Reading a strand-and-loop interface on a GNAT acetyltransferase

The target is a GNAT family N-acetyltransferase from Enterobacterales, possibly one domain of a longer protein. Enzymes of this family typically move an acetyl group from acetyl-CoA onto an amine.

Target sequence: MITLRDMNEEEFENYRSLFINEYAQDLQKNRGYLSEKALIKAIESIDTVLTKGVATPANQLWCIQQLDEPEEVIGFLWLSITRPTAWISDFYIYPNWRSRGFGSLALCVMKRLLKVMDINEVGLRVAPENASAKALYQKDGFHITGINMSQNLN
Starting binder, a 90-residue minibinder: MSDSDEYVYILKLKNSNGNEKTIIIVEDEDSDEIVAAKISAILAAFDKSIDDLTDEELEEQVELGEEIIRRLAGKEYRLEEVRAYKLKKR

Structure prediction before any mutation:
Amino acid sequence: MITLRDMNEEEFENYRSLFINEYAQDLQKNRGYLSEKALIKAIESIDTVLTKGVATPANQLWCIQQLDEPEEVIGFLWLSITRPTAWISDFYIYPNWRSRGFGSLALCVMKRLLKVMDINEVGLRVAPENASAKALYQKDGFHITGINMSQNLN
Amino acid sequence: MSDSDEYVYILKLKNSNGNEKTIIIVEDEDSDEIVAAKISAILAAFDKSIDDLTDEELEEQVELGEEIIRRLAGKEYRLEEVRAYKLKKR
């Protein structure tokens, strides 16, 4: 069984580093940025939004835990709330915990929480090569609403 | 498709310094007996009252619930508030 627990300030610093590293790799792969630019953009994408860290208004940062083995954080969920909608700004499961159904269970808890909050729509972006996440989301009930494309001019 | 209800529990916890934690737990009819028992123990630790239990059975449930809370949030945290929301599956 999966629970969500709010992230504390110490956990946020570790999460921030993880997000920046993972998203910079995404940007290099999918936007064609060189590593330095990708790093700068990844830092900007979290630091300009989460200006007060875990206390930032309209943002919720969750640690994902098991009820049975709660001492180990298995992943993180970052929600951006613009009522009556929400956005999954990031959803991460550590590699050792993947392919065990924990992603689906975490989404289940998240959606029930959002319903309690009177949120009626949730959206996300998934990297085009991330077939496992895409399959997870489609099986959970998400559908593709569009495809964003870009071109580097220099 | 089952019409069974789902329950969302929002647990609020505090330590002696006033630091807060929030934990979200969901239960539905598909939750196994072990999960349901753990949720019941958490609620017993908060309310300190369950119908149809002896004092000894209640003490056992409270101790179990306190252990679960300690593992989820840390030994310095105490459960201050539980909000329960009943949701329909559809």

The site has three parts. The target's strand residues I2 to D6, with M1 just before them, form one edge, with W62 and Q65 close by. A helix contributes V109, R112, L113, K115 and V116, and a loop runs from L67 to E71.

The binder's second strand lies along the target's first: T22 and I24 exchange backbone hydrogen bonds with the target's D6 and L4. Binder residues E6, V8, Y85 and L87 face the target's helix. From the binder's two helices, V35 meets M1, while K38, R71 and L72 cover the loop. Structures and outcomes alike are computed: each result is a predicted shift in binding, and nothing here has been measured.

The first design carries I25→F, V35→D and I39→V. The modelled interaction holds about level, and the parent sequence stays. F25 touches M1 and T3 just as I25 did. D35 still touches M1 but now sits near the target's D68, which is also negative. V39 makes firmer contact with M1 than I39, and I23 gains T3. The small gains may offset the charge clash.

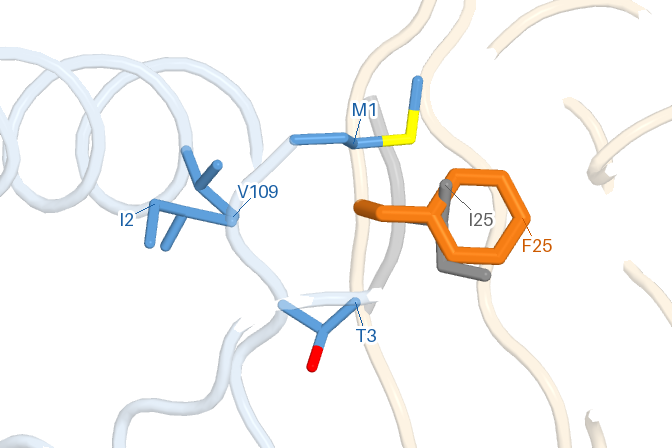
I25→F in close-up, with the old side chain gray, the new one orange and target residues M1, I2, T3 and V109 blue. Here and below, any dashes link polar atoms that lie close in one sampled model; only those that persist from model to model count as bonds in the text.

The next design has E6→D, K38→S and R71→S. Again the predicted binding is about the same, so the parent sequence is kept. The binder's D6 preserves the salt bridge to R112. S38 still touches L67 but gives up its salt bridge to D68, and S71 keeps P70 while losing its charged and hydrogen-bonded links to E71 and D68. Elsewhere, the binder's D28 gains a salt bridge to R112 and L87 reaches V116, which may make up the difference.

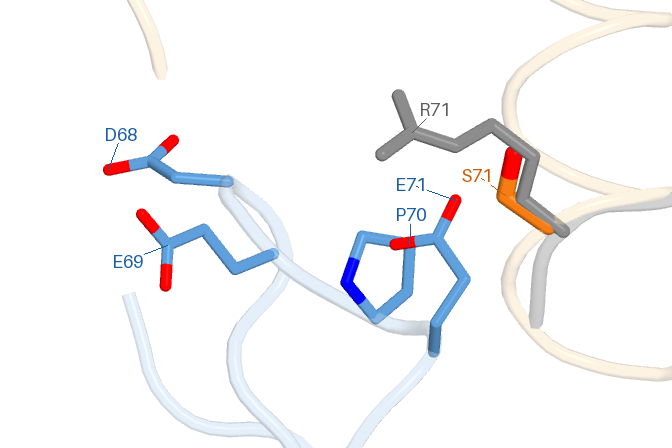
R71→S in close-up, beside target residues D68, E69, P70 and E71.

L72→I, K88→H and K89→M come together next. The modelled interaction gets much weaker, and the parent sequence stands. L72 sits on L67 and P70 of the target's loop, whereas K88 and K89 have no lasting contact with the target. The model no longer places this binder reliably, so its new contacts cannot be read. Isoleucine is as greasy as leucine but branches differently, so shape may matter at 72, though the three changes are not separated.

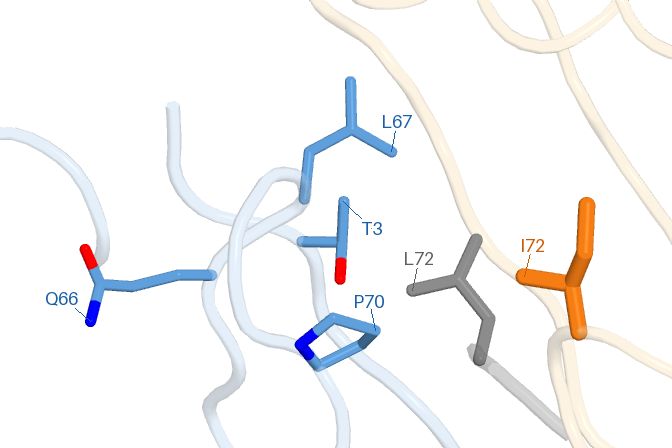
L72→I laid onto the earlier design's pose, near target residues T3, Q66, L67 and P70.

Another design combines E20→R, V26→I and L72→V. Predicted binding drops sharply; the parent sequence remains. E20 only grazes the target's D6, V26 rests on V109 and R112, and L72 covers L67 and P70. None of the replacements has a dependable modelled position. Valine is smaller than leucine and may fill the loop contact less well, but the other two edits could share the blame.

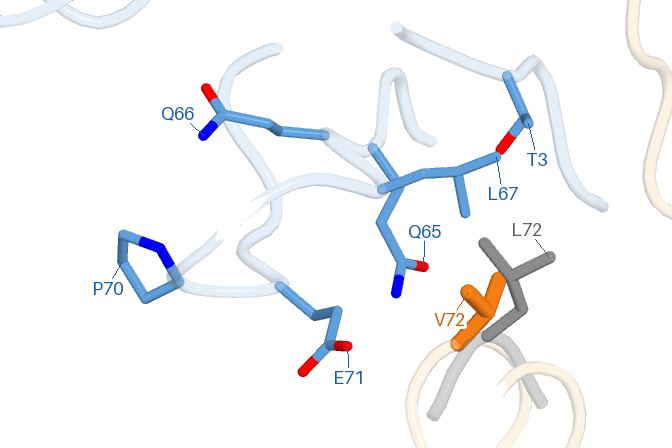
L72→V in close-up, with target residues T3, Q65, Q66, L67, P70 and E71.

Here the substitutions are K38→E, R71→K and Y85→T. The modelled interaction becomes weaker, and the parent sequence is unchanged. E38 still touches L67, but where K38 formed a salt bridge with D68, a second negative charge now faces it. K71 keeps P70 but loses the salt bridge to the target's E71 and the hydrogen bond to D68's backbone. T85 still meets V116. The lost charge pairing is a likely contributor.

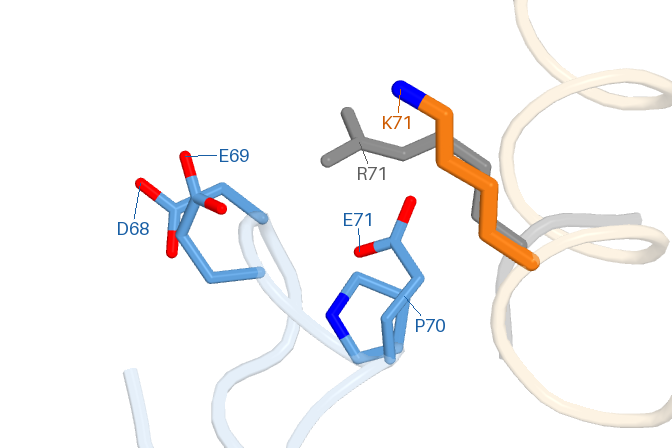
R71→K in close-up, facing target residues D68, E69, P70 and E71.

K21→A, T22→S and K38→N make up the following design. Its predicted binding is far weaker, leaving the parent sequence in place. K21 sits near the target's R5, a like charge; T22 bonds to D6 through its backbone and touches W62; K38 holds D68. Removing K21's charge might have been expected to ease a repulsion, yet the model loses a dependable arrangement altogether. The loss of K38's charge may count, but the contacts do not settle which edit matters.

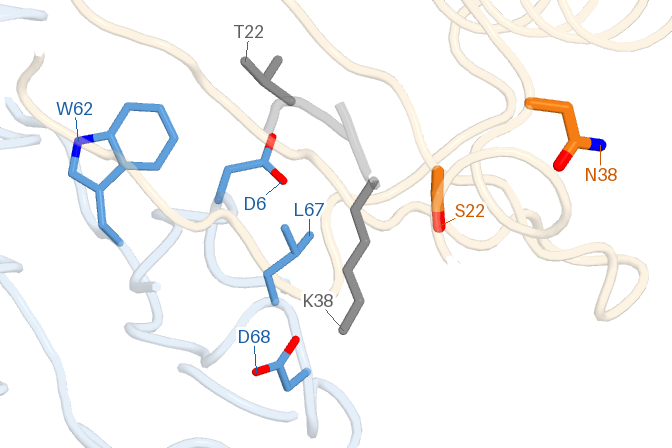
T22→S and K38→N laid onto the earlier design's pose, near target residues D6, W62, L67 and D68.

Next come E6→D, I68→V and L72→F. The computed interaction weakens greatly, and the parent sequence carries on. E6 pairs with R112, I68 lightly touches L67, and L72 lies on L67 and P70. The binder's D6 kept its salt bridge in an earlier design, so that change alone seems an unlikely cause. Phenylalanine is bulkier than leucine and may not fit at 72, but I68→V is not ruled out.

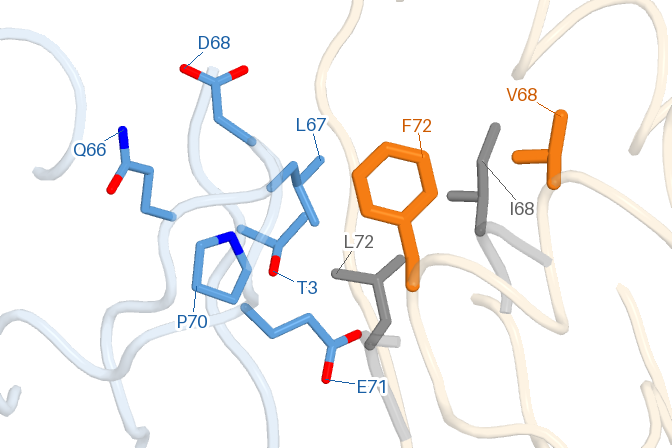
L72→F and I68→V in close-up, with target residues T3, Q66, L67, D68, P70 and E71.

Now K21→L, I25→L and I68→Q are made together. Modelled binding falls steeply, so the parent sequence holds. K21 lies near R5, I25 touches M1 and T3, and I68 brushes L67. Afterwards, none of the three is placed with any certainty. Glutamine puts a polar group where a greasy side chain met L67, a plausible cost, though the trio cannot be untangled.

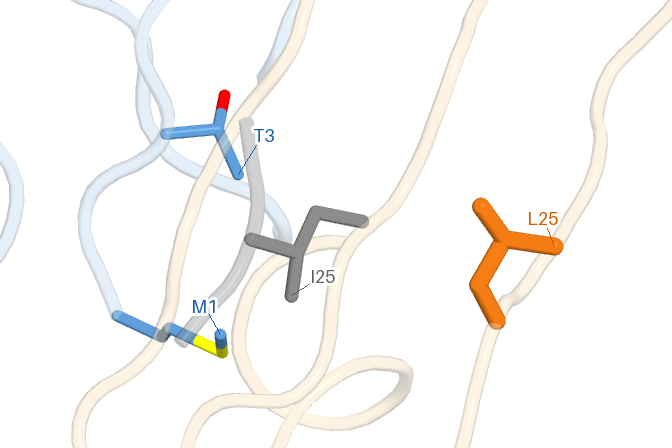
I25→L laid onto the earlier design's pose, with target residues M1 and T3.

This design contains E6→M, I24→T and K89→M. The predicted interaction gets much weaker; the parent sequence is retained. E6 supplies a salt bridge to R112. I24 is the most connected greasy residue in the binder, touching L4, W62, V109 and L113 while its backbone bonds to L4. K89 makes no steady contact. Threonine is smaller and more polar than isoleucine, so it probably suits this greasy pocket poorly, and methionine cannot replace E6's charge.

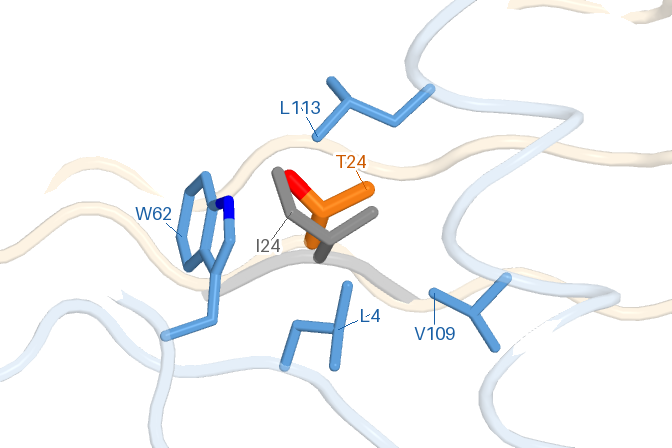
I24→T laid onto the earlier design's pose, among target residues L4, W62, V109 and L113.

E6→W, I24→T and R71→K are combined next. Once more the modelled binding is far weaker, with no change to the parent sequence. Tryptophan has no charge to offer R112, and threonine again replaces the isoleucine among L4, W62, V109 and L113. K71 keeps a positive charge for the loop. The replacements have no trustworthy positions, but the loss of greasy surface at 24 is a reasonable suspect.

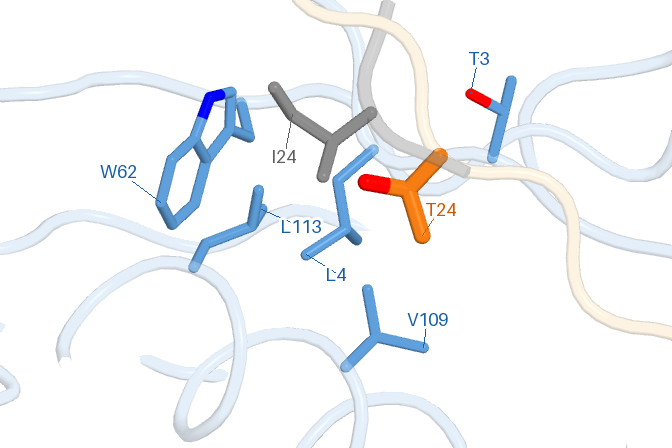
I24→T in close-up, with target residues T3, L4, W62, V109 and L113.

The substitutions now are E6→D, I23→M and I24→V. Predicted binding declines by a large margin, and the parent sequence persists. E6 pairs with R112, I23 rests on R5, and I24 fills the space between W62 and the target's helix. Valine is greasy too, but smaller, so size as well as polarity may matter at 24. The methionine at 23 was changed alongside it and may also contribute.

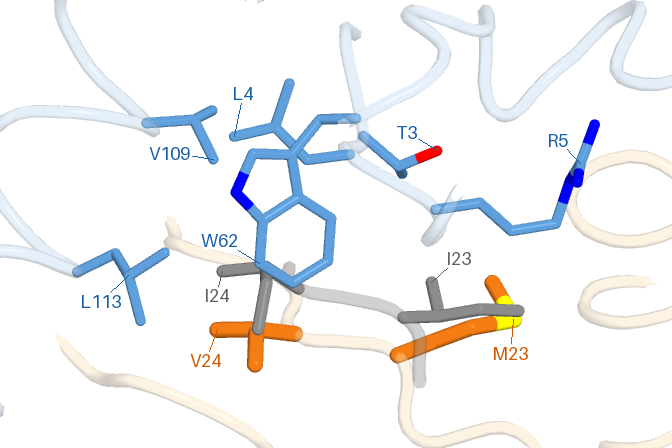
I24→V and I23→M laid onto the earlier design's pose, near target residues T3, L4, R5, W62, V109 and L113.

I24→L, V26→P and R71→E form the next set. The modelled interaction gets much weaker, so the parent sequence stays put. I24 and V26 both belong to the strand beside the target, and R71 pairs with the target's E71. Proline lacks the backbone hydrogen that strands use for bonding, and glutamate puts like charge opposite E71. Either could be costly, and the modelled position of all three is too uncertain to say more.

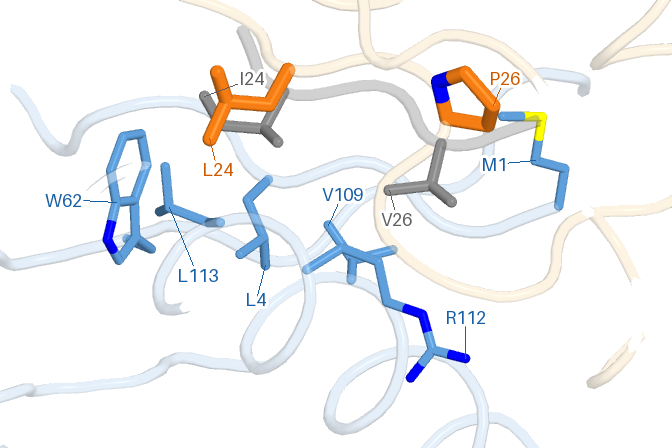
I24→L and V26→P laid onto the earlier design's pose, with target residues M1, L4, W62, V109, R112 and L113.

Another trio is I10→V, K38→V and L72→F. Predicted binding is greatly reduced; the parent sequence is still the reference. I10 lightly touches L113 and V116, K38 pairs with D68, and L72 covers L67 and P70. Valine at 38 cannot form a salt bridge, and phenylalanine at 72 again accompanies a poorly defined interface. Their separate effects remain unknown.

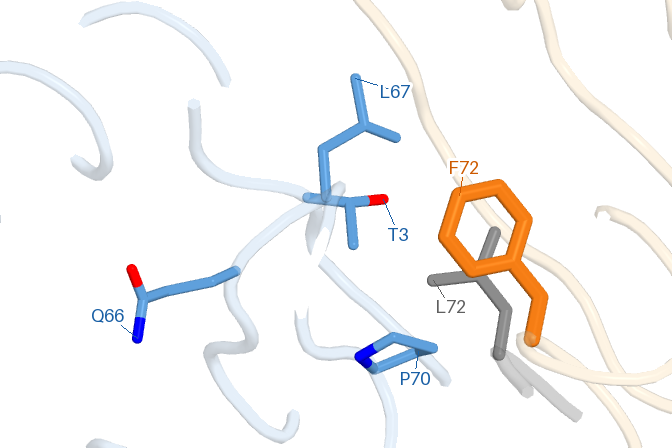
L72→F in close-up, with target residues T3, Q66, L67 and P70.

K38→R, I39→M and L87→I follow. The computed interaction turns out weaker, and the parent sequence is not replaced. R38 keeps the positive charge but no longer holds L67 or D68, and M39 loses the faint touch on M1. I87 still meets R112 but not K115, while the binder's R90 moves near K115, a like charge. The lost contacts fit the result, and show that charge alone does not secure position 38.

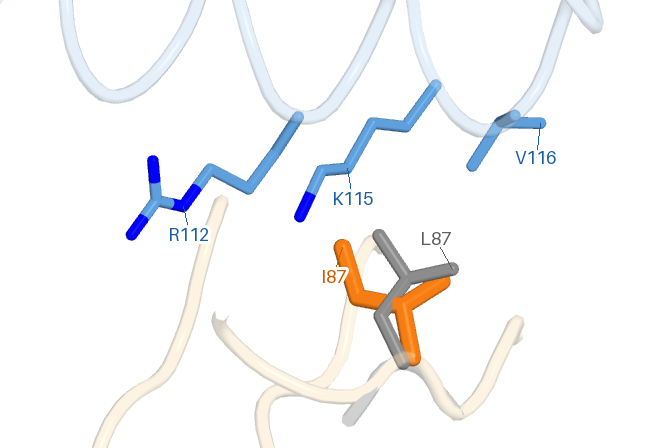
L87→I in close-up, with target residues R112, K115 and V116.

The next design brings K21→N, T22→S and V35→D. The modelled interaction gets stronger, and this design becomes the parent sequence. N21 replaces a charge near R5 with a side chain that hydrogen-bonds to the backbone of the target's D6. S22 keeps its backbone bonds to D6 but loses W62, and I24 loses W62 as well. D35 still touches M1, despite sitting near D68. E6 now also rests on R112, and L72 gains Q65. N21's new bond is the clearest candidate for the gain, though it did not arrive alone.

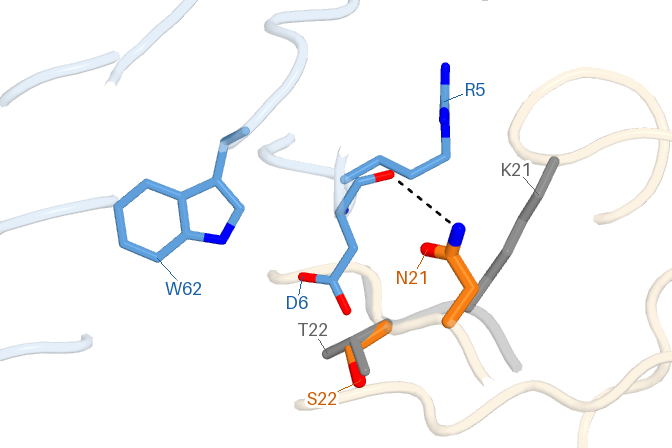
T22→S and K21→N in close-up, with target residues R5, D6 and W62.

On this new parent, N21→A, S22→T and D35→V are made. Predicted binding becomes far weaker, and the parent sequence keeps its place. Two edits restore the starting residues at 22 and 35, while alanine is new against this background. N21 had bonded to D6's backbone; alanine's side chain cannot. That loss may matter, but the model gives no dependable placement to confirm it.

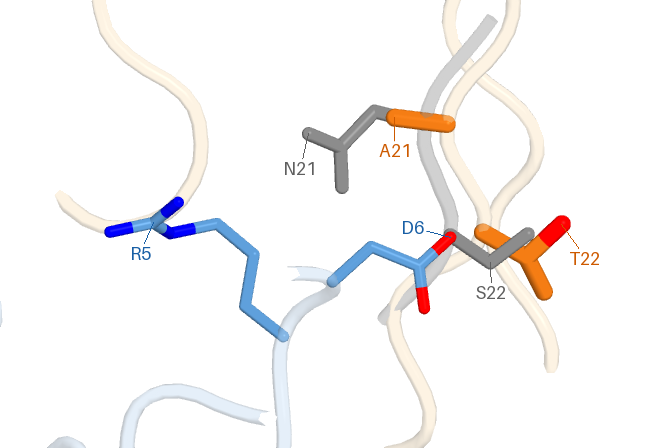
S22→T and N21→A laid onto the earlier design's pose, near target residues R5 and D6.

I25→F, I34→K and I50→S are introduced next. The modelled interaction strengthens, and the design takes over as the parent sequence. F25 touches M1, where I25 had touched T3; I23 now reaches T3. I24 regains W62 but loses its side-chain contact with L4. K38 gains a hydrogen bond to L67's backbone, D35 is no longer close to D68, and R71 loses its bond to D68's backbone. Positions 34 and 50 do not steadily touch the target, so the contacts cannot say what they add.

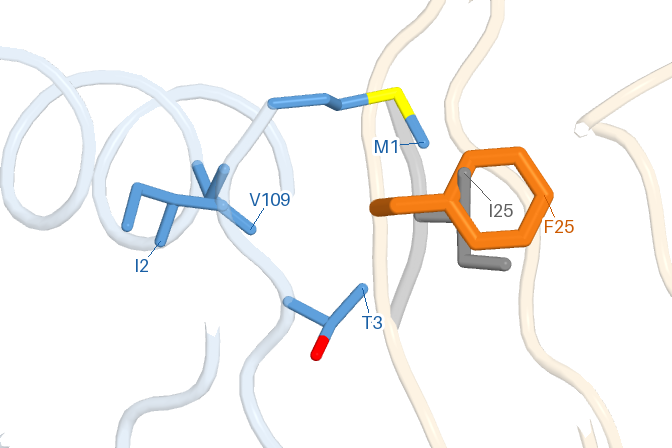
I25→F in close-up, with target residues M1, I2, T3 and V109.

One more design has D32→S, R70→A and R71→K. The predicted interaction is essentially unchanged, and the parent sequence stays. Positions 32 and 70 lack steady target contact before and after. K71 still touches P70 and E71 but loses R71's salt bridge and backbone bond to E71, and D35 returns to D68's neighborhood. Why these losses cost so little is not clear from the contacts.

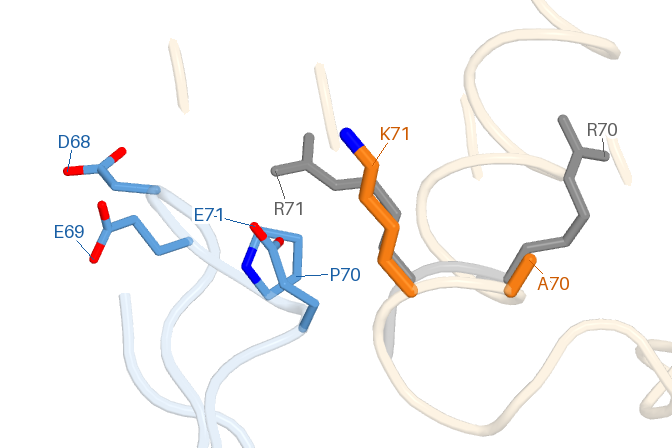
R71→K and R70→A in close-up, with target residues D68, E69, P70 and E71.

The best design is therefore the one that added F25, K34 and S50 to N21, S22 and D35. Its modelled binding is far stronger than the starting binder's.

Final binder: MSDSDEYVYILKLKNSNGNENSIIFVEDEDSDEKDAAKISAILAAFDKSSDDLTDEELEEQVELGEEIIRRLAGKEYRLEEVRAYKLKKR

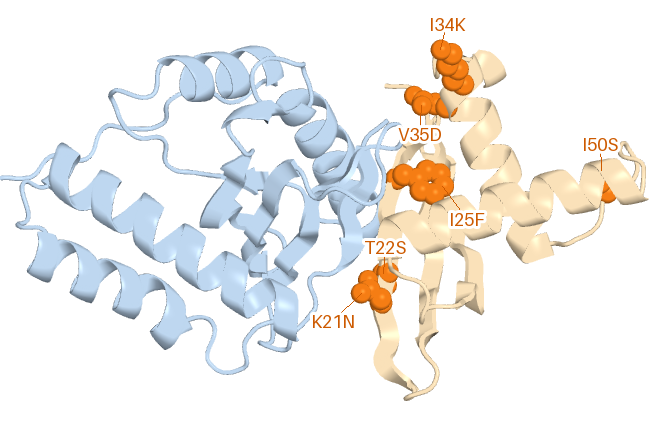
The whole final complex, target pale blue and binder pale orange, with side chains that differ from the start as orange spheres.

What does this target want from a binder? The predictions favor a strand alongside residues I2 to D6, with a greasy core facing W62 and the helix. Isoleucine at 24 looks central: threonine, valine and leucine all accompany large losses, though never alone. V26 likewise looks best left as valine. At 21, a polar, uncharged asparagine is favored over lysine, alanine or leucine, and at 25 phenylalanine is tolerated or better, while leucine appears only in a much weaker design.

Over the loop, leucine at 72 is the safest choice, since isoleucine, valine and phenylalanine all coincide with sharp drops. Lysine at 38 suits D68, and glutamate there is best avoided; arginine loses the contact, and serine is tolerated in one combination. At 71 a positive charge suits E71, but lysine's results vary and serine once holds level, so arginine is a preference, not a rule. Facing R112, an acid at position 6 is sensible, with aspartate able to stand in for glutamate. Aspartate at 35 is accepted despite D68 nearby, for reasons the contacts leave open. Because substitutions always came in groups, these are leanings to test one at a time.